# Designing a minibinder for an OsmC family peroxiredoxin

How should a small protein cover a surface where leucines, alanines and a tyrosine lie among charged side chains? Burying nonpolar groups is favorable, but stripping water from a charge is costly. This site on an OsmC family peroxiredoxin from Chloroflexota poses that problem to a 72-residue helical binder.

Target sequence: MPRERAMATVTADYQERKRIVFNARGREFVNVRERAEDGPVGYSSTELLLIALGNCSLGALLNHDLLKDEVVLDCSAVLEASMVPNPTRIERIEVAVRLEVEGPALLECREAIEYASCACPLCNTLGDRIHTTLYLSCPSTART

Starting binder: GSSEEADEREEAFLEQYGEEAFLKQVKFLAKALRSFAKDGPDRIEPMVSFFRGFARRTRAEVLARLEEEDRQ

The predicted pose of the binder on its target:
Amino acid sequence: MPRERAMATVTADYQERKRIVFNARGREFVNVRERAEDGPVGYSSTELLLIALGNCSLGALLNHDLLKDEVVLDCSAVLEASMVPNPTRIERIEVAVRLEVEGPALLECREAIEYASCACPLCNTLGDRIHTTLYLSCPSTART
Amino acid sequence: GSSEEADEREEAFLEQYGEEAFLKQVKFLAKALRSFAKDGPDRIEPMVSFFRGFARRTRAEVLARLEEEDRQ
């Protein structure tokens, strides 16, 4: 038997009132493309890409072998995309990751941890467009 | 940073956080070098450049740890 290629499949079905229904492995996500009076109802395509990238980046970081023996107190990210025209495209994505760890041992290892945060499939795919900055901290005193 | 700057950072780190934190840093750096070596040359080269920015004693401790792990 030939080996099966790893694949991800999503169906997208347009419905009334500018809804698009997505399905992957029986899980459903609905995005509404319509604007309401007080702003967009759903997510833009760019925002959906940033959500996927954030999910990928934080998942890769927190599950990385580098961090498996470390106590992580907090982890969050802000992702921002810059667009250019002709054709309309993302020029750059800035990813700011905030990681708080239990003690000071890792504070001078910021670059290694930063590199791990973009060692995910989507970062690998998007390449030089992704610019990640890690803000690393521990409690102001490492005393317990 | 320069060799003198790296020595000063190591001294400040030891003074502020102590030897236990320093030894954990050494353990972490050894783990990082090994982890990125598995991912191939694109991952290891930036890590090596970063590692060379540490003080000579720190680098020696990390390499000794990696060598000992290889014997096991």

All structures and binding changes here are computed, not measured. Each variant edits the working design, meaning the best binder so far.

## 1. F13->R, F36->L, F50->H

Is this variant expected to bind the target more strongly?

Prediction: No, it appears to bind far more weakly. The three phenylalanines cover target P104 and E108 (F13), L66, Y115 and A116 (F36), and C109 and E111 (F50). Without them the binder cannot be placed reliably, perhaps because so much nonpolar packing goes at once.

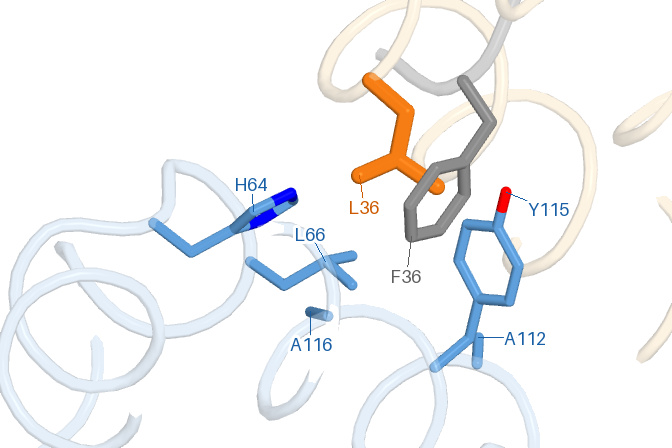
F36->L near target L66, Y115 and A116, with the old side chain gray, the new one orange and target residues blue. In every panel, a dashed line is a polar contact in that particular model; the text counts only contacts that most of the models share.

## 2. Q25->S, L29->R

Following these helix 2 edits, how does the binder compare with the working design?

Prediction: It binds better, and both edits carry forward. S25 rests against target A105, which Q25 only grazed. R29 keeps leucine's contact with target C109 and reaches E108, while binder R9 gains a salt bridge to E108. Positive charge plausibly suits this acidic spot, although binder F28 loses target C109 and I113.

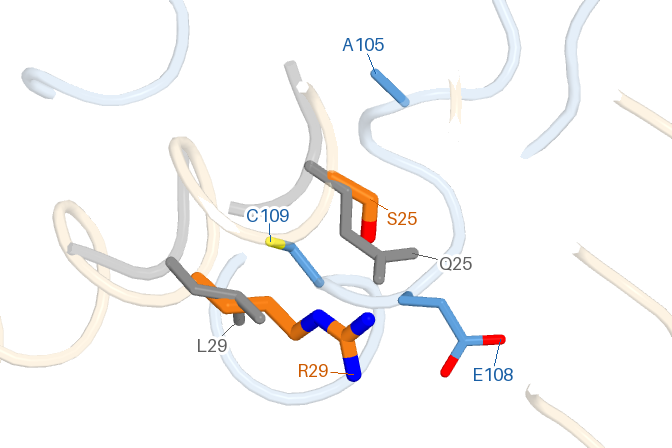
Q25->S and L29->R beside target A105, E108 and C109.

## 3. R29->L, P46->E, E67->A

What do these edits do to affinity?

Prediction: They lower it sharply. L29 touches target C109 but not E108, and binder R9 loses its salt bridge. In helix 3, E46 only skims target Y115, where proline packed. Binder position 67 has no lasting contact either way, so the other losses are likelier causes.

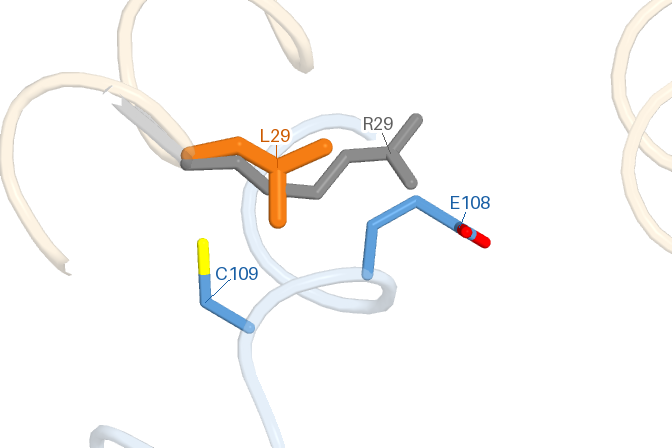
R29->L beside target E108 and C109.

## 4. K24->A, F28->K, G40->A

Before these edits go on an order sheet, do they hurt binding?

Prediction: No, they help, and all three join the working design. In helix 2, K28 retains phenylalanine's packing against target E70, A105 and L106, adding a salt bridge to E70 and hydrogen bonds to the L66 and K68 backbone. Lysine's carbon chain and charged tip seem to match this mixed surface. Loop residue A40 gains target Y115, while A24 largely releases target A105.

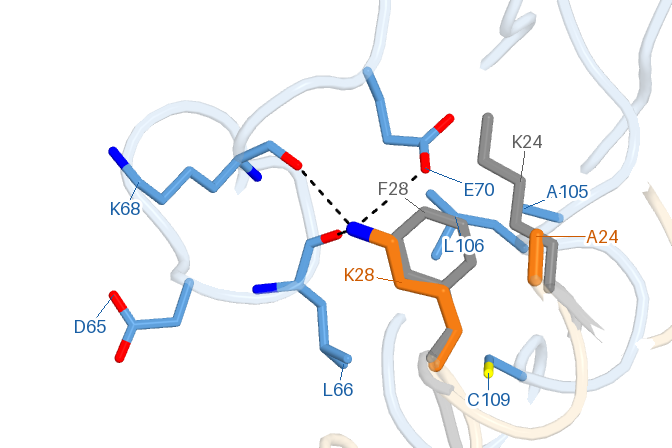
F28->K and K24->A with target L66, K68, E70, A105 and L106.

## 5. R9->D, A32->W

Does this pair favor or disfavor binding?

Prediction: It strongly disfavors binding, and no dependable bound structure emerges. Aspartate in helix 1 replaces R9's salt bridge to target E108 with a like charge. Tryptophan may be too large where A32 meets target L66.

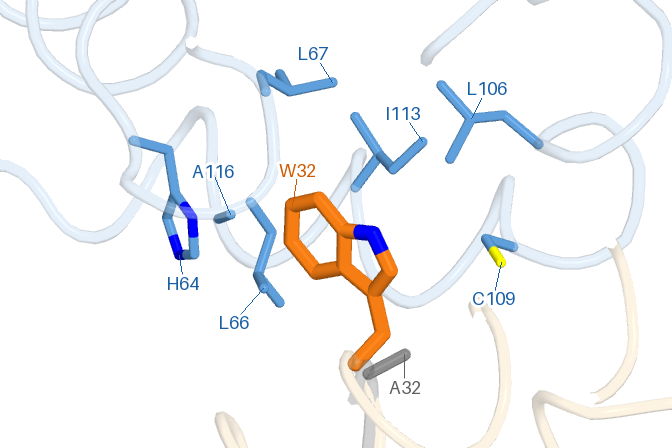
A32->W among target L66, L106, C109 and I113.

## 6. E11->R, R65->Q

Is this variant predicted to bind more strongly?

Prediction: No, it appears much weaker. Neither binder position, in helices 1 and 4, holds a target contact before or after. Elsewhere, binder F13 loses target L107 and binder D39 its hydrogen bond to target H64, but other contacts form. The contacts do not explain so large a drop.

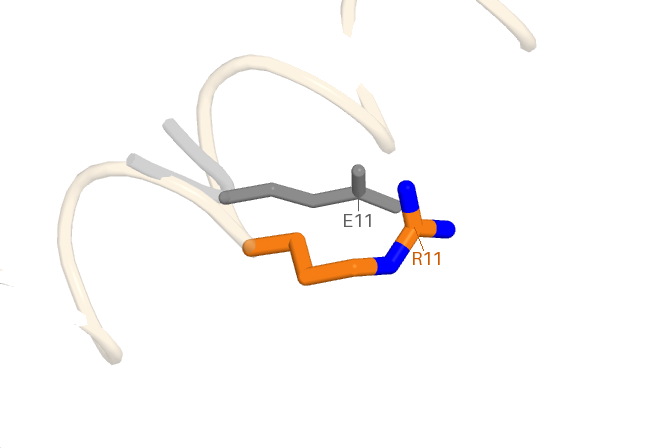
E11->R, with no target residue near enough to draw.

## 7. R9->Y, F13->M, Y17->V

With these helix 1 edits, how does binding compare with the working design?

Prediction: It is far worse, with no trustworthy placement. R9 pairs with target E108, while F13 and Y17 together cover target P104 and L107. Removing the charge and both rings probably unseats this helix.

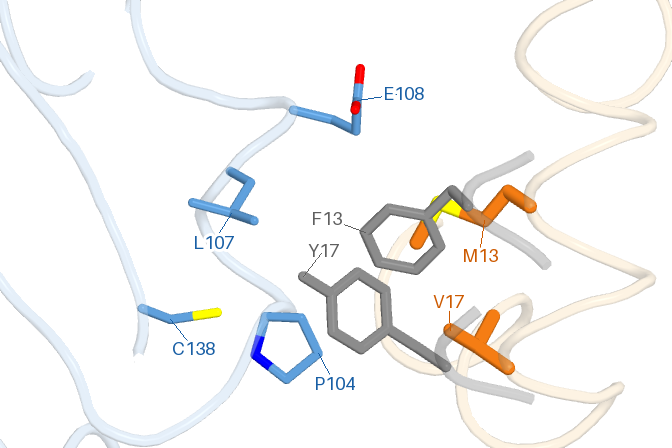
Y17->V and F13->M near target P104, L107, E108 and C138.

## 8. Q16->E, D39->L, M47->Y

What happens to affinity with these edits?

Prediction: It falls steeply. In helix 2, L39 keeps aspartate's contacts with target Y115 and A119 and adds A116, but cannot hydrogen-bond to target H64. That bond may outweigh extra packing, though positions 16 and 47, which stay off the interface, could act indirectly.

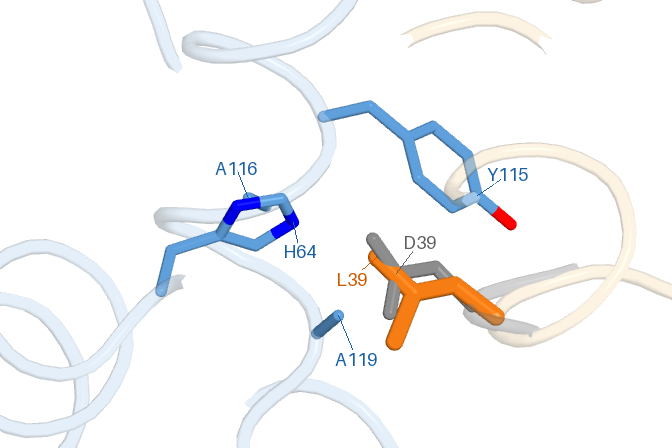
D39->L with target H64, Y115, A116 and A119.

## 9. S25->W, F36->M, S49->K

Would ordering this variant mean giving up binding?

Prediction: Yes, binding suffers greatly. W25 presses on target A105 and E108, which serine only brushed, and K49 loses a faint touch on target E111. M36 still meets target A112 and Y115, but without a ring. Helix 1 loses contacts with target L107 and C138, suggesting that the binder shifts.

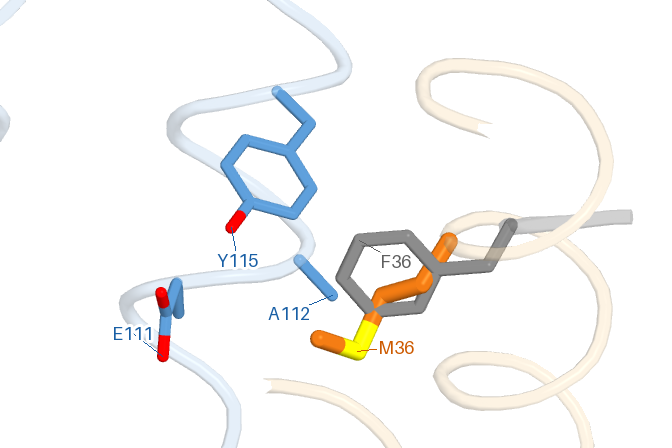
F36->M beside target E111, A112 and Y115.

## 10. K28->M, R29->A, F50->Y

Do these edits work for or against binding?

Prediction: They work heavily against it. M28 still packs but loses lysine's backbone hydrogen bonds and its salt bridge to target E70. A29 leaves target E108 and scarcely reaches C109. A new hydrogen bond from Y50 to the target E108 backbone apparently cannot compensate.

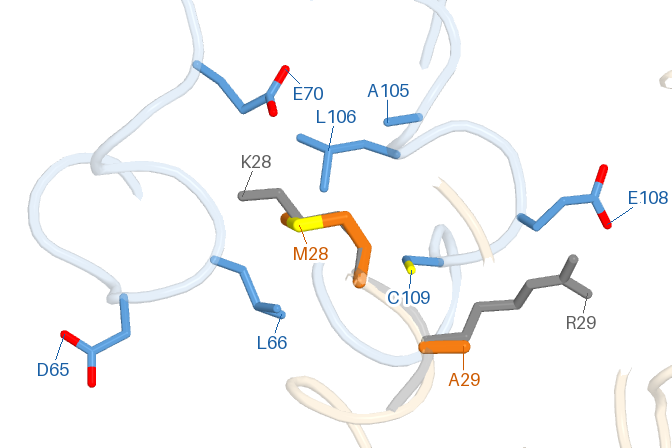
K28->M and R29->A with target L66, E70, E108 and C109.

## 11. K31->Q, A40->S

Should this variant bind more strongly?

Prediction: No, it appears comparable, and the working design stays. Q31 loosens lysine's packing against target D65 and L66, while S40 keeps target Y115 and adds a hydrogen bond to it. The effects may be small, or may cancel.

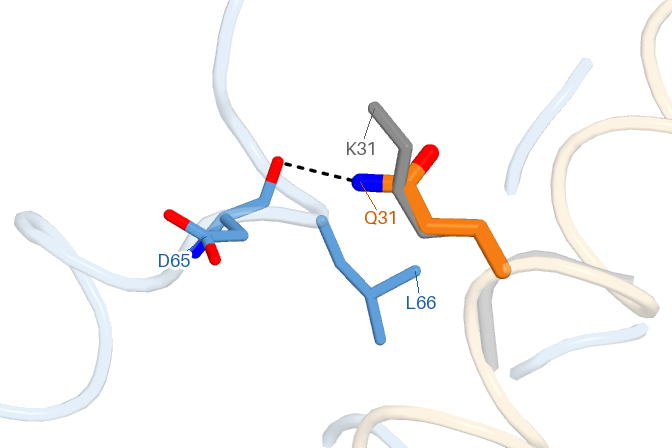
K31->Q beside target D65 and L66.

## 12. Y17->I, K28->Y, A32->V

After these edits, how does the binder measure up to the working design?

Prediction: It binds far worse, and its position is uncertain. The edits remove Y17's ring from target P104, L107 and C138, and K28's charge from target E70. Branched valine may also crowd target L66, where alanine fits.

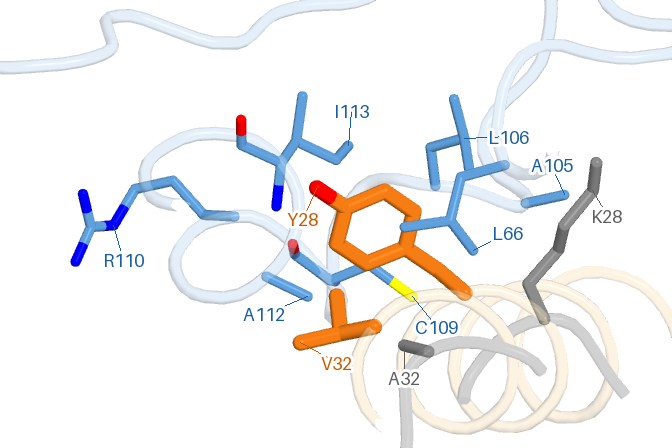
K28->Y and A32->V, overlaid on the earlier design's pose, near target L66, A105 and L106.

## 13. Y17->F, A40->L

What does this pair do to affinity?

Prediction: It lowers it greatly, leaving no reliable complex. F17 lacks the hydroxyl of the tyrosine that meets target P104, L107 and C138, while L40 enlarges a loop residue lying against target Y115. Either could be responsible.

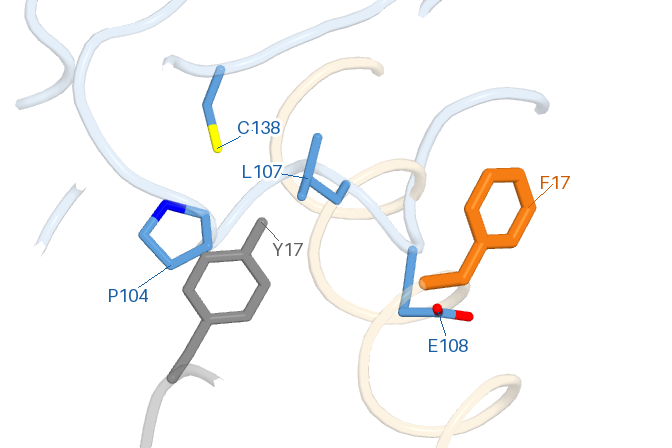
Y17->F, overlaid on the earlier design's pose, near target P104, L107 and C138.

## 14. P46->V, F50->Y

Before these helix 3 edits are ordered, do they harm binding?

Prediction: Yes, binding suffers. V46 contacts target Y115 as proline does. Y50 keeps target C109 and hydrogen-bonds to the E108 backbone, but loses A112. The hydroxyl may draw the ring away from a better nonpolar fit.

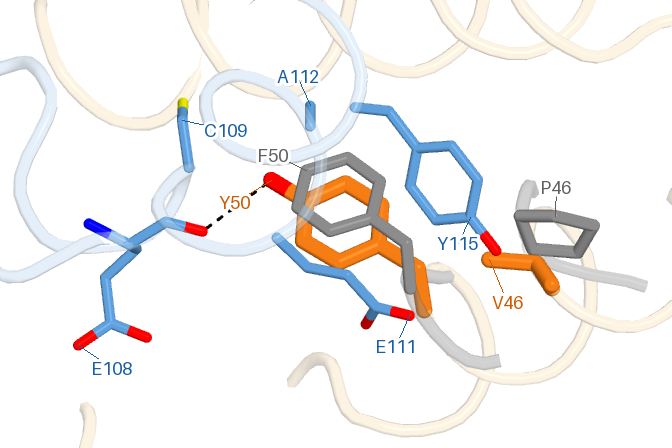
F50->Y and P46->V with target E108, C109, A112 and Y115.

## 15. K28->F, R29->L, M47->L

Does this combination favor or disfavor binding?

Prediction: It disfavors binding severely, and no convincing arrangement is found. M47 has no stable target contact. Restoring the starting residues at 28 and 29 removes positive charges beside target E70 and E108, the likelier cause.

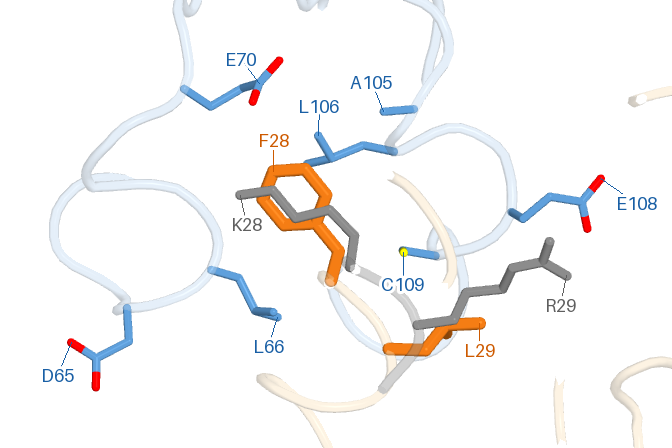
K28->F and R29->L near target L66, E70, E108 and C109.

## 16. S25->L, F36->L, S49->W

Is tighter binding expected from this variant?

Prediction: No, it appears far weaker. L25 and W49 turn glancing contacts into packing on target E108 and E111, respectively, and L36 retains target A112 and Y115. Binder R29 gains a salt bridge to E108 but loses target C109. Covering acids with nonpolar bulk may be costly, as may losing F36's ring.

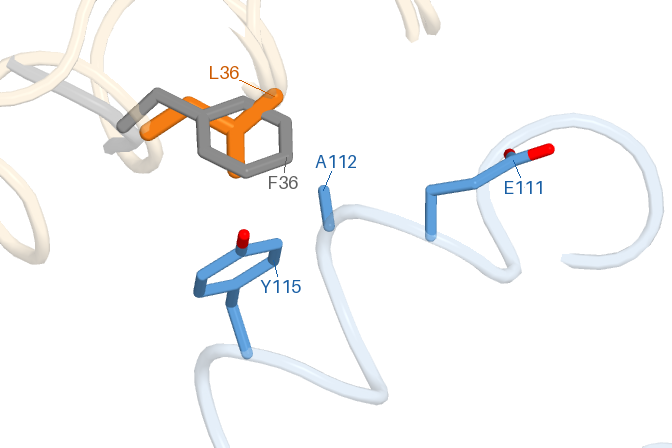
F36->L beside target E111, A112 and Y115.

## 17. Y17->F, S25->V

Following this pair, how does binding compare with the working design?

Prediction: It is much worse. F17 keeps target P104 but loses L107 and C138, suggesting that tyrosine's hydroxyl helps seat the ring. V25 packs more closely than serine on target A105 and E108, while binder K28 loses A105, so crowding may contribute.

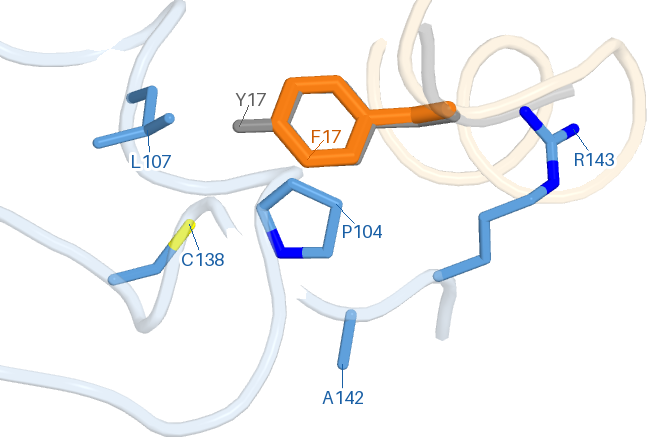
Y17->F with target P104, L107 and C138.

## 18. F13->I, K38->R

How do these edits affect affinity?

Prediction: They lower it. R38 preserves lysine's salt bridge to target D65, whereas I13 keeps only target E108, losing P104 and L107. Isoleucine's shorter reach is the more plausible cause.

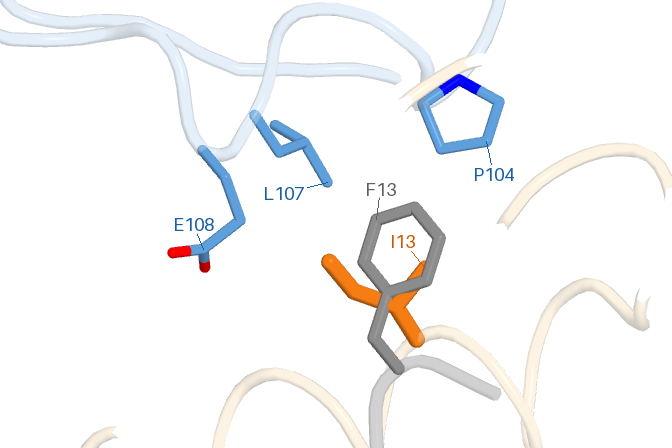
F13->I beside target P104, L107 and E108.

## What this target wants

The best design is variant 4, carrying K24->A, Q25->S, F28->K, L29->R and G40->A. It is predicted to bind far better than the start, with a confidently modelled interface.

Final binder: GSSEEADEREEAFLEQYGEEAFLASVKKRAKALRSFAKDAPDRIEPMVSFFRGFARRTRAEVLARLEEEDRQ

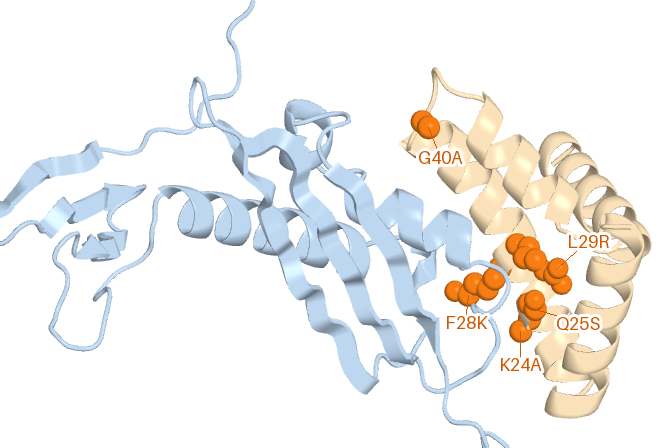
The final complex, with the target pale blue, the binder pale orange and side chains that differ from the start as orange spheres.

Every variant combines edits, so individual preferences are inferences. The predictions favor long, positive binder side chains beside the target's acids: R9 and R29 at E108, K38 at D65, and K28 at E70, where lysine also bonds to the target backbone.

They favor keeping the binder's aromatics: F13 and Y17 over target P104 and L107, F36 against target A112 and Y115, and F50 against target C109 and A112. Around target Y115 they favor binder P46, a small residue at 40, and D39 with its hydrogen bond to target H64.

They disfavor bulk at binder positions 25 and 32, nonpolar replacements at 28, 29 and 39, and trading those aromatic rings for aliphatic chains.